Scientist: The starting design is a 63-residue minibinder: MKTLKARPKSNNDKSYQIIELRGKNAGSPEDREFLKKLTRKHQEALGLPVPDDFEIEEIDDEQ

Its target is Topoisomerase I damage affected protein 2 from Rhodotorula: MLSGSRSPPLSDNSHSPTAASAAASPKPRRDFNAELLRPYLKRLLGAPQITGAVWERDADVLGKRAEEMAGEVKRRMVDLEPAGYKYLCQVSVAERGPGVRGGGAGRAFLSAFWDPTSDVCVSEVYQNDSVVVTILAVAIRIQY

Predicted complex (target, then binder):
């Protein structure tokens, strides 16, 4: 006698709206509103406290501001999409040095490093003669 | 729901990282390592310092 499970109720009713949707689950576009987040990051980096910064004078204050901005960006991402994602925000401040690359390098890294199936990765950089301030924001879909 | 706040152990670096982990499986060691790797590589790509170590504070919020 077969021991196979008693059978899928296959003949009965394939009224399985979820099974089909789970398999073909329309993965939404992979846009966690990046159009809204990126301008927000640029606005944060354009604030006078940052654009007027000088490392020797302002490094400690900028460090405290970086912590605040990381929380503000995380909150913004949560407010934009409260469920379905995990978020990372890193804000860093560094003295401008000769090896620092512009924000395009951060975006190029994300394109090369991140799997095309990734959701949202945004990198924005501000620098002046003295400081570099970066924001990396990432939203990764939670797999249920 | 967990929030991880990470700051460099040394004050030489002014870097802050907040990771909001949602869902029942959030916060696994694999997630933490992946996100740390991503941030390290990002700093390297920009030619910026990479902190060697972080102090991590885990906040368990119900919201």

How does the binder sit?

Colleague: Its second strand runs beside the target's sheet and a neighbouring helix, while its own helix covers target L88, F109 and L136. Binder E20 and D31 form salt bridges with target K74 and K86. Every structure and outcome here is a computed prediction, plausible but unverified by measurement.

Scientist: Which way does binding move with K14R+Q17P?

Colleague: Sharply downward, as predicted. Position 14 trades target W55 for a backbone hydrogen bond to E95, and P17 only grazes target Q90, where glutamine rested. Binder I18 also loses target A70. Proline suits strands poorly, but either mutation could be responsible.

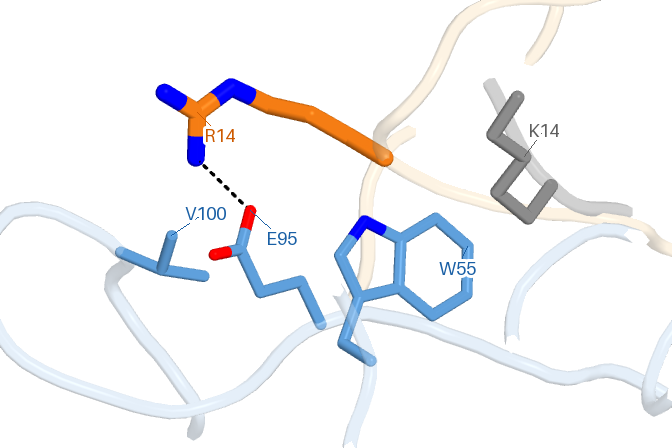
K14R near target W55, E95 and V100, with the old binder overlaid on the new pose (old side chain gray, new orange, target residues blue). Here and below, any dashes link polar atoms that lie close in one sampled model; the description keeps to bonds found in a majority of the models.

Scientist: Would L46F+L48A make the binder better?

Colleague: Probably not; it looks worse. F46 keeps its backbone bond to target R101 but shifts from A105, G106, V125 and T134 toward S92, A94 and V132. A48 loses leucine's contacts with target V100 and V132. The leucines may fill this patch better.

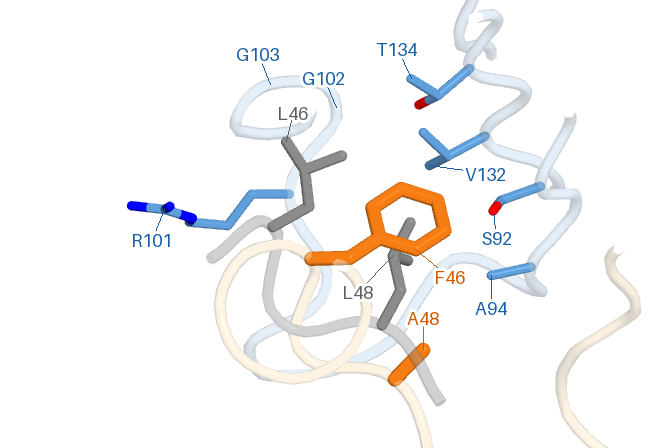
L46F+L48A among target S92, A94, R101, V132 and T134.

Scientist: I'm thinking about K5R+P49L. Worth it?

Colleague: Probably not; binding is predicted to fall steeply. R5 preserves the salt bridge to target E67, but L49 gives up proline's contact with target A94. Losing proline's rigidity may loosen that loop, though the mutations aren't separated.

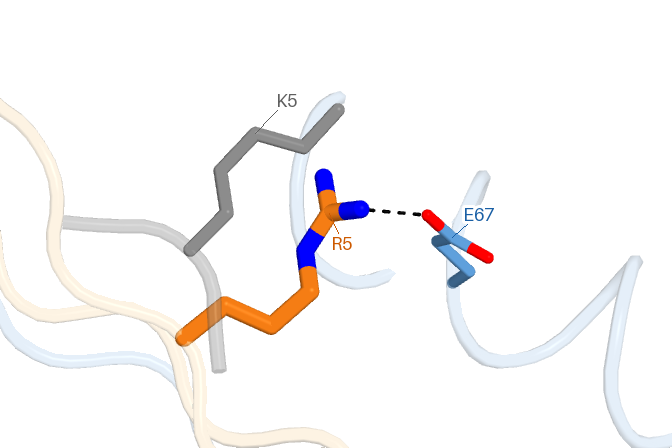
K5R beside target E67.

Scientist: Is L35R a help, a hindrance, or neither?

Colleague: A major predicted hindrance, with no reliable bound arrangement. Binder L35 lies against target L88, and a charge probably fits that hydrophobic spot badly.

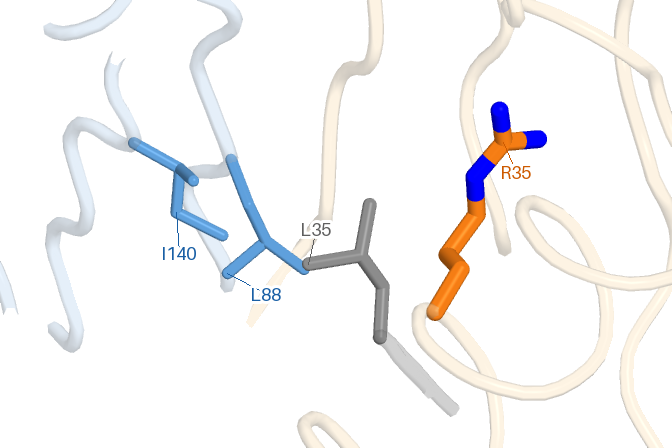
L35R overlaid on the parent's pose, near target L88 and I140.

Scientist: What direction does K14M+L38F take binding?

Colleague: Downward, in the prediction. M14 still touches target W55. In the binder's helix, F38 keeps target F109, F113 and L136, exchanging W114 for L110 and V138, while binder H42 packs less against target S123. The ring may crowd its neighbours, but its share of the loss is unknown.

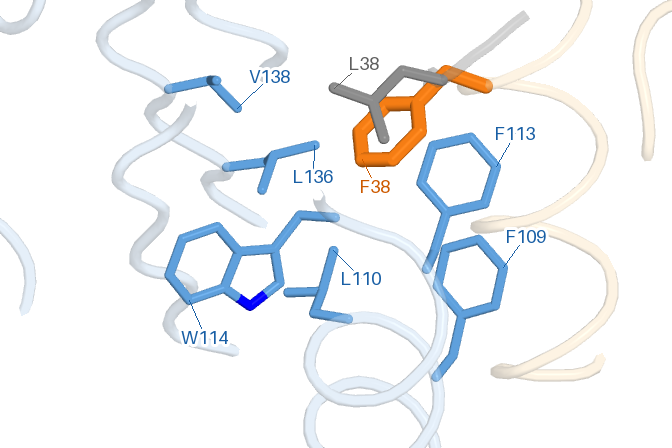
L38F among target F109, L110, F113, W114, L136 and V138.

Scientist: Would K14N+L21Q improve things?

Colleague: Probably not; it looks far worse, and its placement is uncertain. The parent's K14 rests on target W55, while L21 just brushes target K86. Both replacements are polar and uncharged, and I can't apportion the effect.

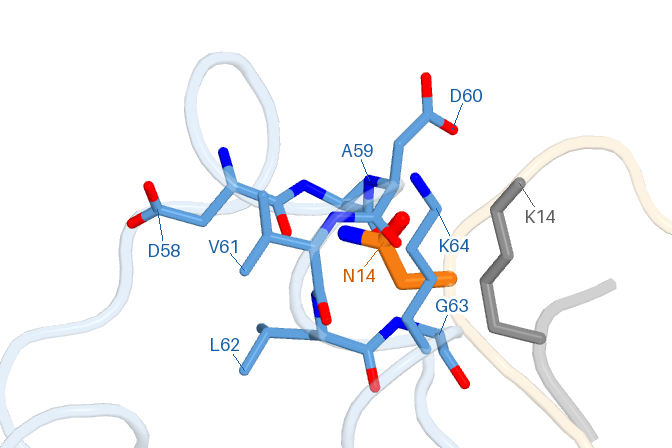
K14N overlaid on the parent's pose, near target residues D58 through K64.

Scientist: Is K14Y+H42Q worth making?

Colleague: Probably not; a large drop in binding is expected, with no trustworthy pose. Besides changing the partner of target W55, it removes a histidine that nestles against target F109 and L136 and hydrogen-bonds to S123.

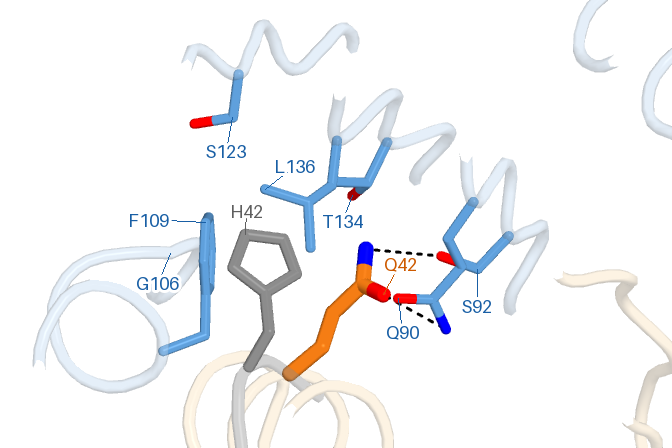
H42Q near target F109, S123 and L136.

Scientist: And your verdict on K14Y alone?

Colleague: A severe predicted hindrance, again without a dependable pose. A ring beside target W55 sounds attractive, yet this mutation suffices for a large loss, so the previous trial says little about H42Q.

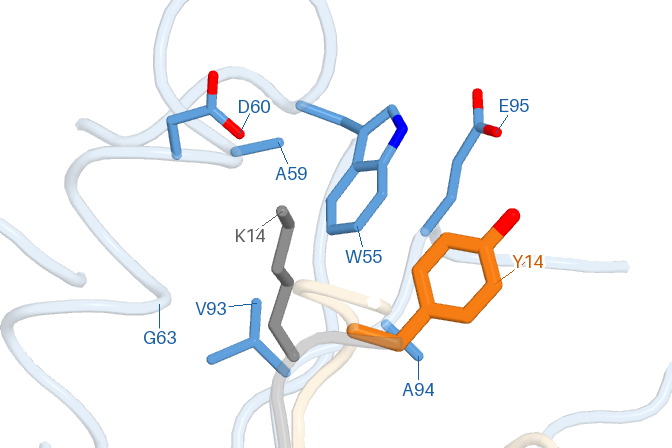
K14Y overlaid on the parent's pose, near target W55, A59 and E95.

Scientist: Which way does binding go with L21S?

Colleague: Far downward, by prediction, and the binder can't be placed with confidence. Its L21 hardly meets target K86, so contacts don't explain this. With L21Q also in a losing variant, leucine may support the binder's own fold.

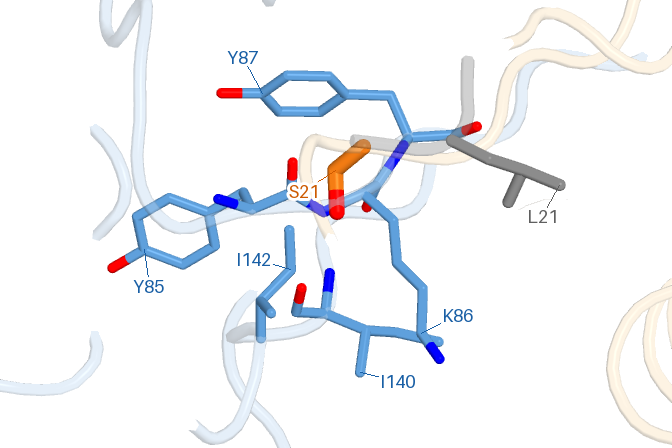
L21S overlaid on the parent's pose, near target Y85, K86 and Y87.

Scientist: Would G23H+L48F make a better binder?

Colleague: Probably not; it looks much worse, with no settled pose. Binder G23 has no lasting target contact, while L48 fits against target V100 and V132. Lost glycine flexibility or excess bulk at 48 could each matter.

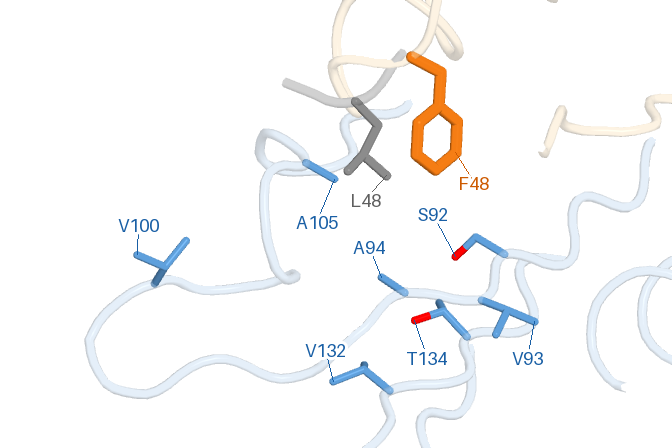
L48F near target A94, V100 and V132.

Scientist: How about K14E? Worth it?

Colleague: Probably not; predicted binding falls heavily. Like R14, E14 leaves target W55 and bonds to the backbone of E95, while binder I18 and E20 lose their packing against target A70 and K74. Opposite charges accompany the same shift, so charge alone seems an insufficient explanation.

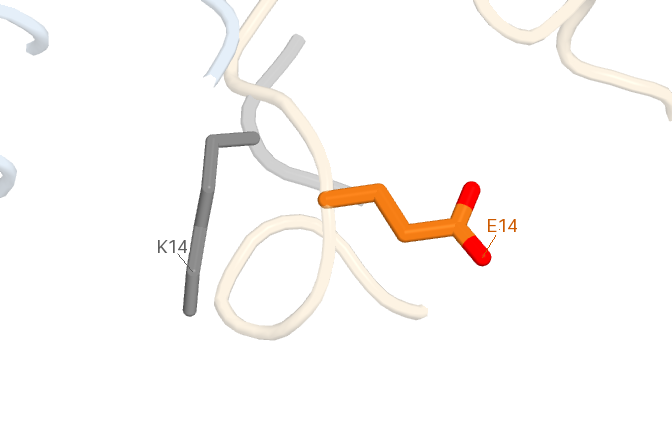
K14E with the old binder overlaid on the new pose, and no target residue near enough to draw.

Scientist: Does Q43K help, hinder, or neither?

Colleague: It's predicted to hinder. Glutamine's hydrogen bond to target S92 disappears, lysine only skims Q90 and S92, and binder P49 loses target A94. A neutral amide, able to donate and accept hydrogen bonds, seems better suited here.

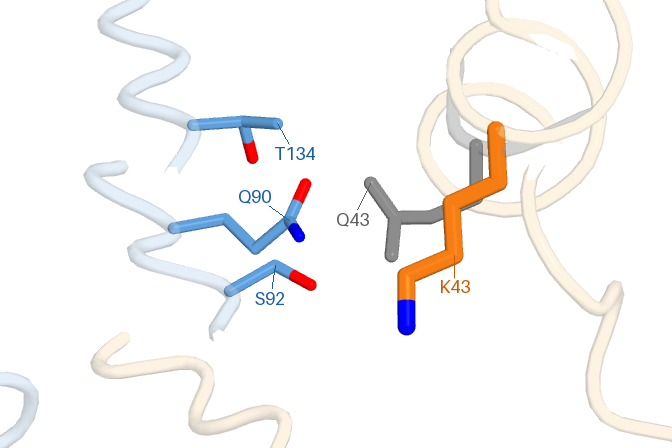
Q43K near target Q90, S92 and T134.

Scientist: Where does E20K+L35Q send binding?

Colleague: Steeply downward in the prediction, leaving the pose unresolved. K20 replaces the acidic partner of target K74 with a like charge, and Q35 makes the partner of target L88 polar. Either might account for it.

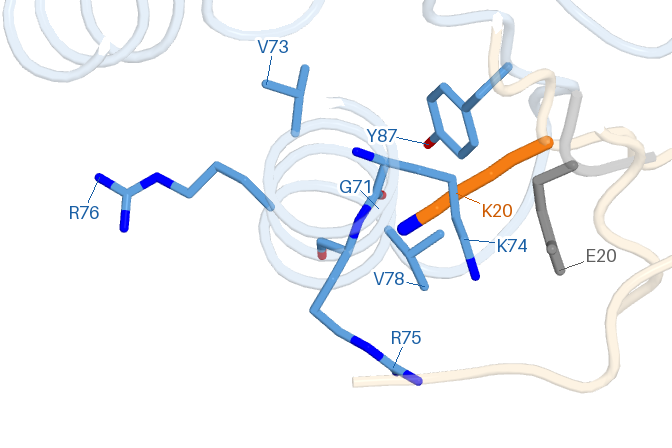
E20K overlaid on the parent's pose, near target K74, R75 and V78.

Scientist: Would D31G be an improvement?

Colleague: Probably not; it looks far worse, and no convincing pose emerges. Glycine removes the salt bridge to target K86 and may also destabilize the binder's helix.

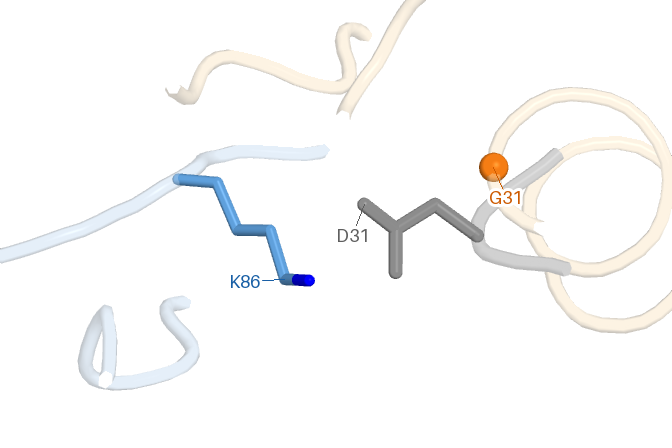
D31G overlaid on the parent's pose, beside target K86.

Scientist: I'm considering K24E+T39S. Worth it?

Colleague: Probably, yes. A gain in binding is predicted, and this becomes the parent. Where T39 leaned on target Q90, S39 hydrogen-bonds to it. Binder Q43 now bonds to Q90 too, and binder T3 to target K74. Position 24 has no persistent target contact before or after. Serine offers the more visible explanation, but neither mutation is tested alone.

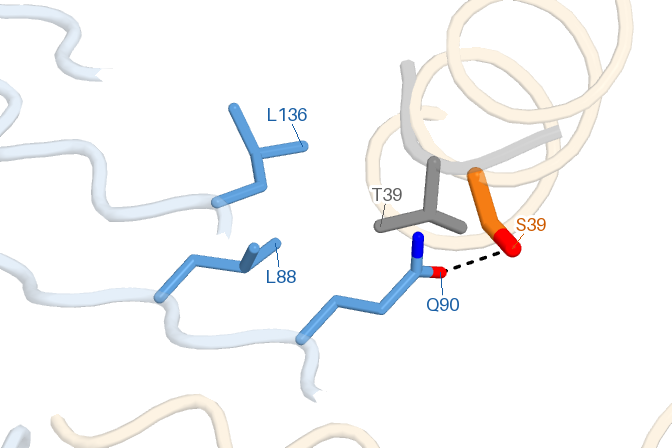
T39S near target L88, Q90 and L136.

Scientist: What's your verdict on R22F?

Colleague: A predicted help, so it joins the parent. F22 retains arginine's contacts with target K74 and V78 and its backbone bond to Y87, and adds packing against Y87. Binder E24 now reaches target I142 and the backbone of Y85, and binder M1 meets target V78. A neutral ring plausibly suits this largely hydrophobic site better than a positive charge beside K74.

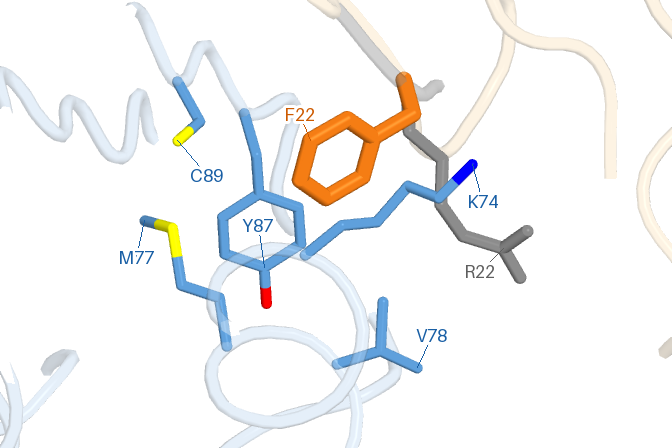
R22F among target K74, M77, V78, Y87 and C89.

Scientist: Which direction does binding take with T3Q+S15V?

Colleague: Downward, as modelled. Q3 still hydrogen-bonds to target K74, and V15 still touches target A94. Despite some added packing elsewhere, binder S39 and H42 lose their hydrogen bonds to target Q90 and S123. Those indirect losses may matter, but can't be assigned to either mutation.

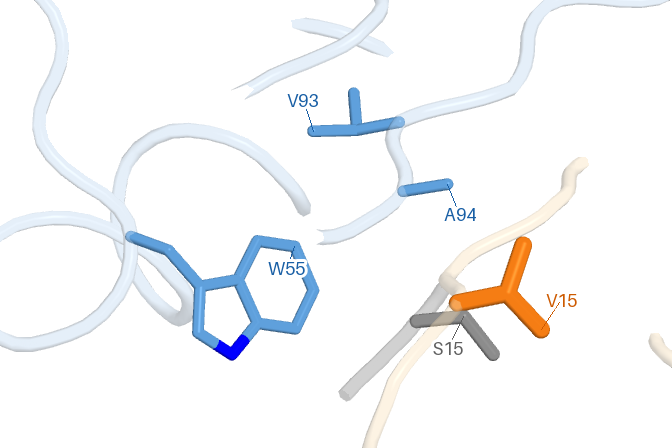
S15V near target W55, V93 and A94.

Scientist: Which design comes out best?

Colleague: The one carrying R22F+K24E+T39S, with a confident modelled interface and predicted binding far better than the start: MKTLKARPKSNNDKSYQIIELFGENAGSPEDREFLKKLSRKHQEALGLPVPDDFEIEEIDDEQ

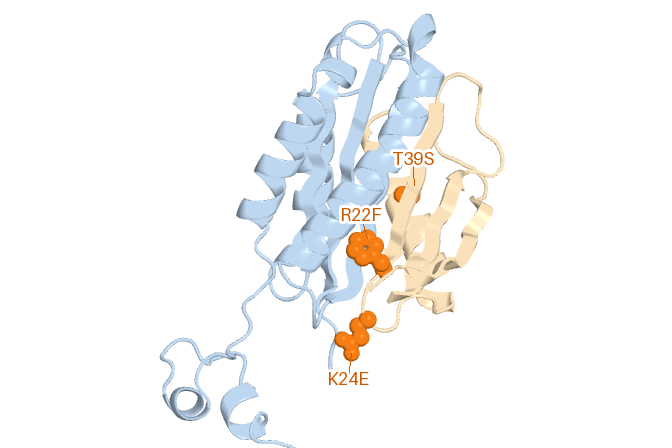
The final complex, with the target pale blue, the binder pale orange and side chains differing from the start as orange spheres.

Scientist: So what does this target want from a binder?

Colleague: The predictions favor a strand whose backbone pairs with target Y87, C89, V91 and V93, through binder F22, E20, I18 and Y16. An aromatic at 22 suits target V78 and Y87, and acids at binder 20 and 31 complement target K74 and K86. Lysine remains preferred at binder 14, where it finally forms a salt bridge with target E95.

Along the binder's helix and following loop, they favor leucines at 35, 38, 46 and 48 over the target's hydrophobic surface, H42 toward target S123, and neutral hydrogen-bonding side chains at 39 and 43 toward target Q90. Support for E24 and S39 is joint, and the preferences at 20, 38, 42, 46 and 48 rest on contacts and paired mutations.

They argue against charge or polarity at binder 35, glycine at 31, lysine at 43, and polar replacements for L21, even where its direct contact looks negligible.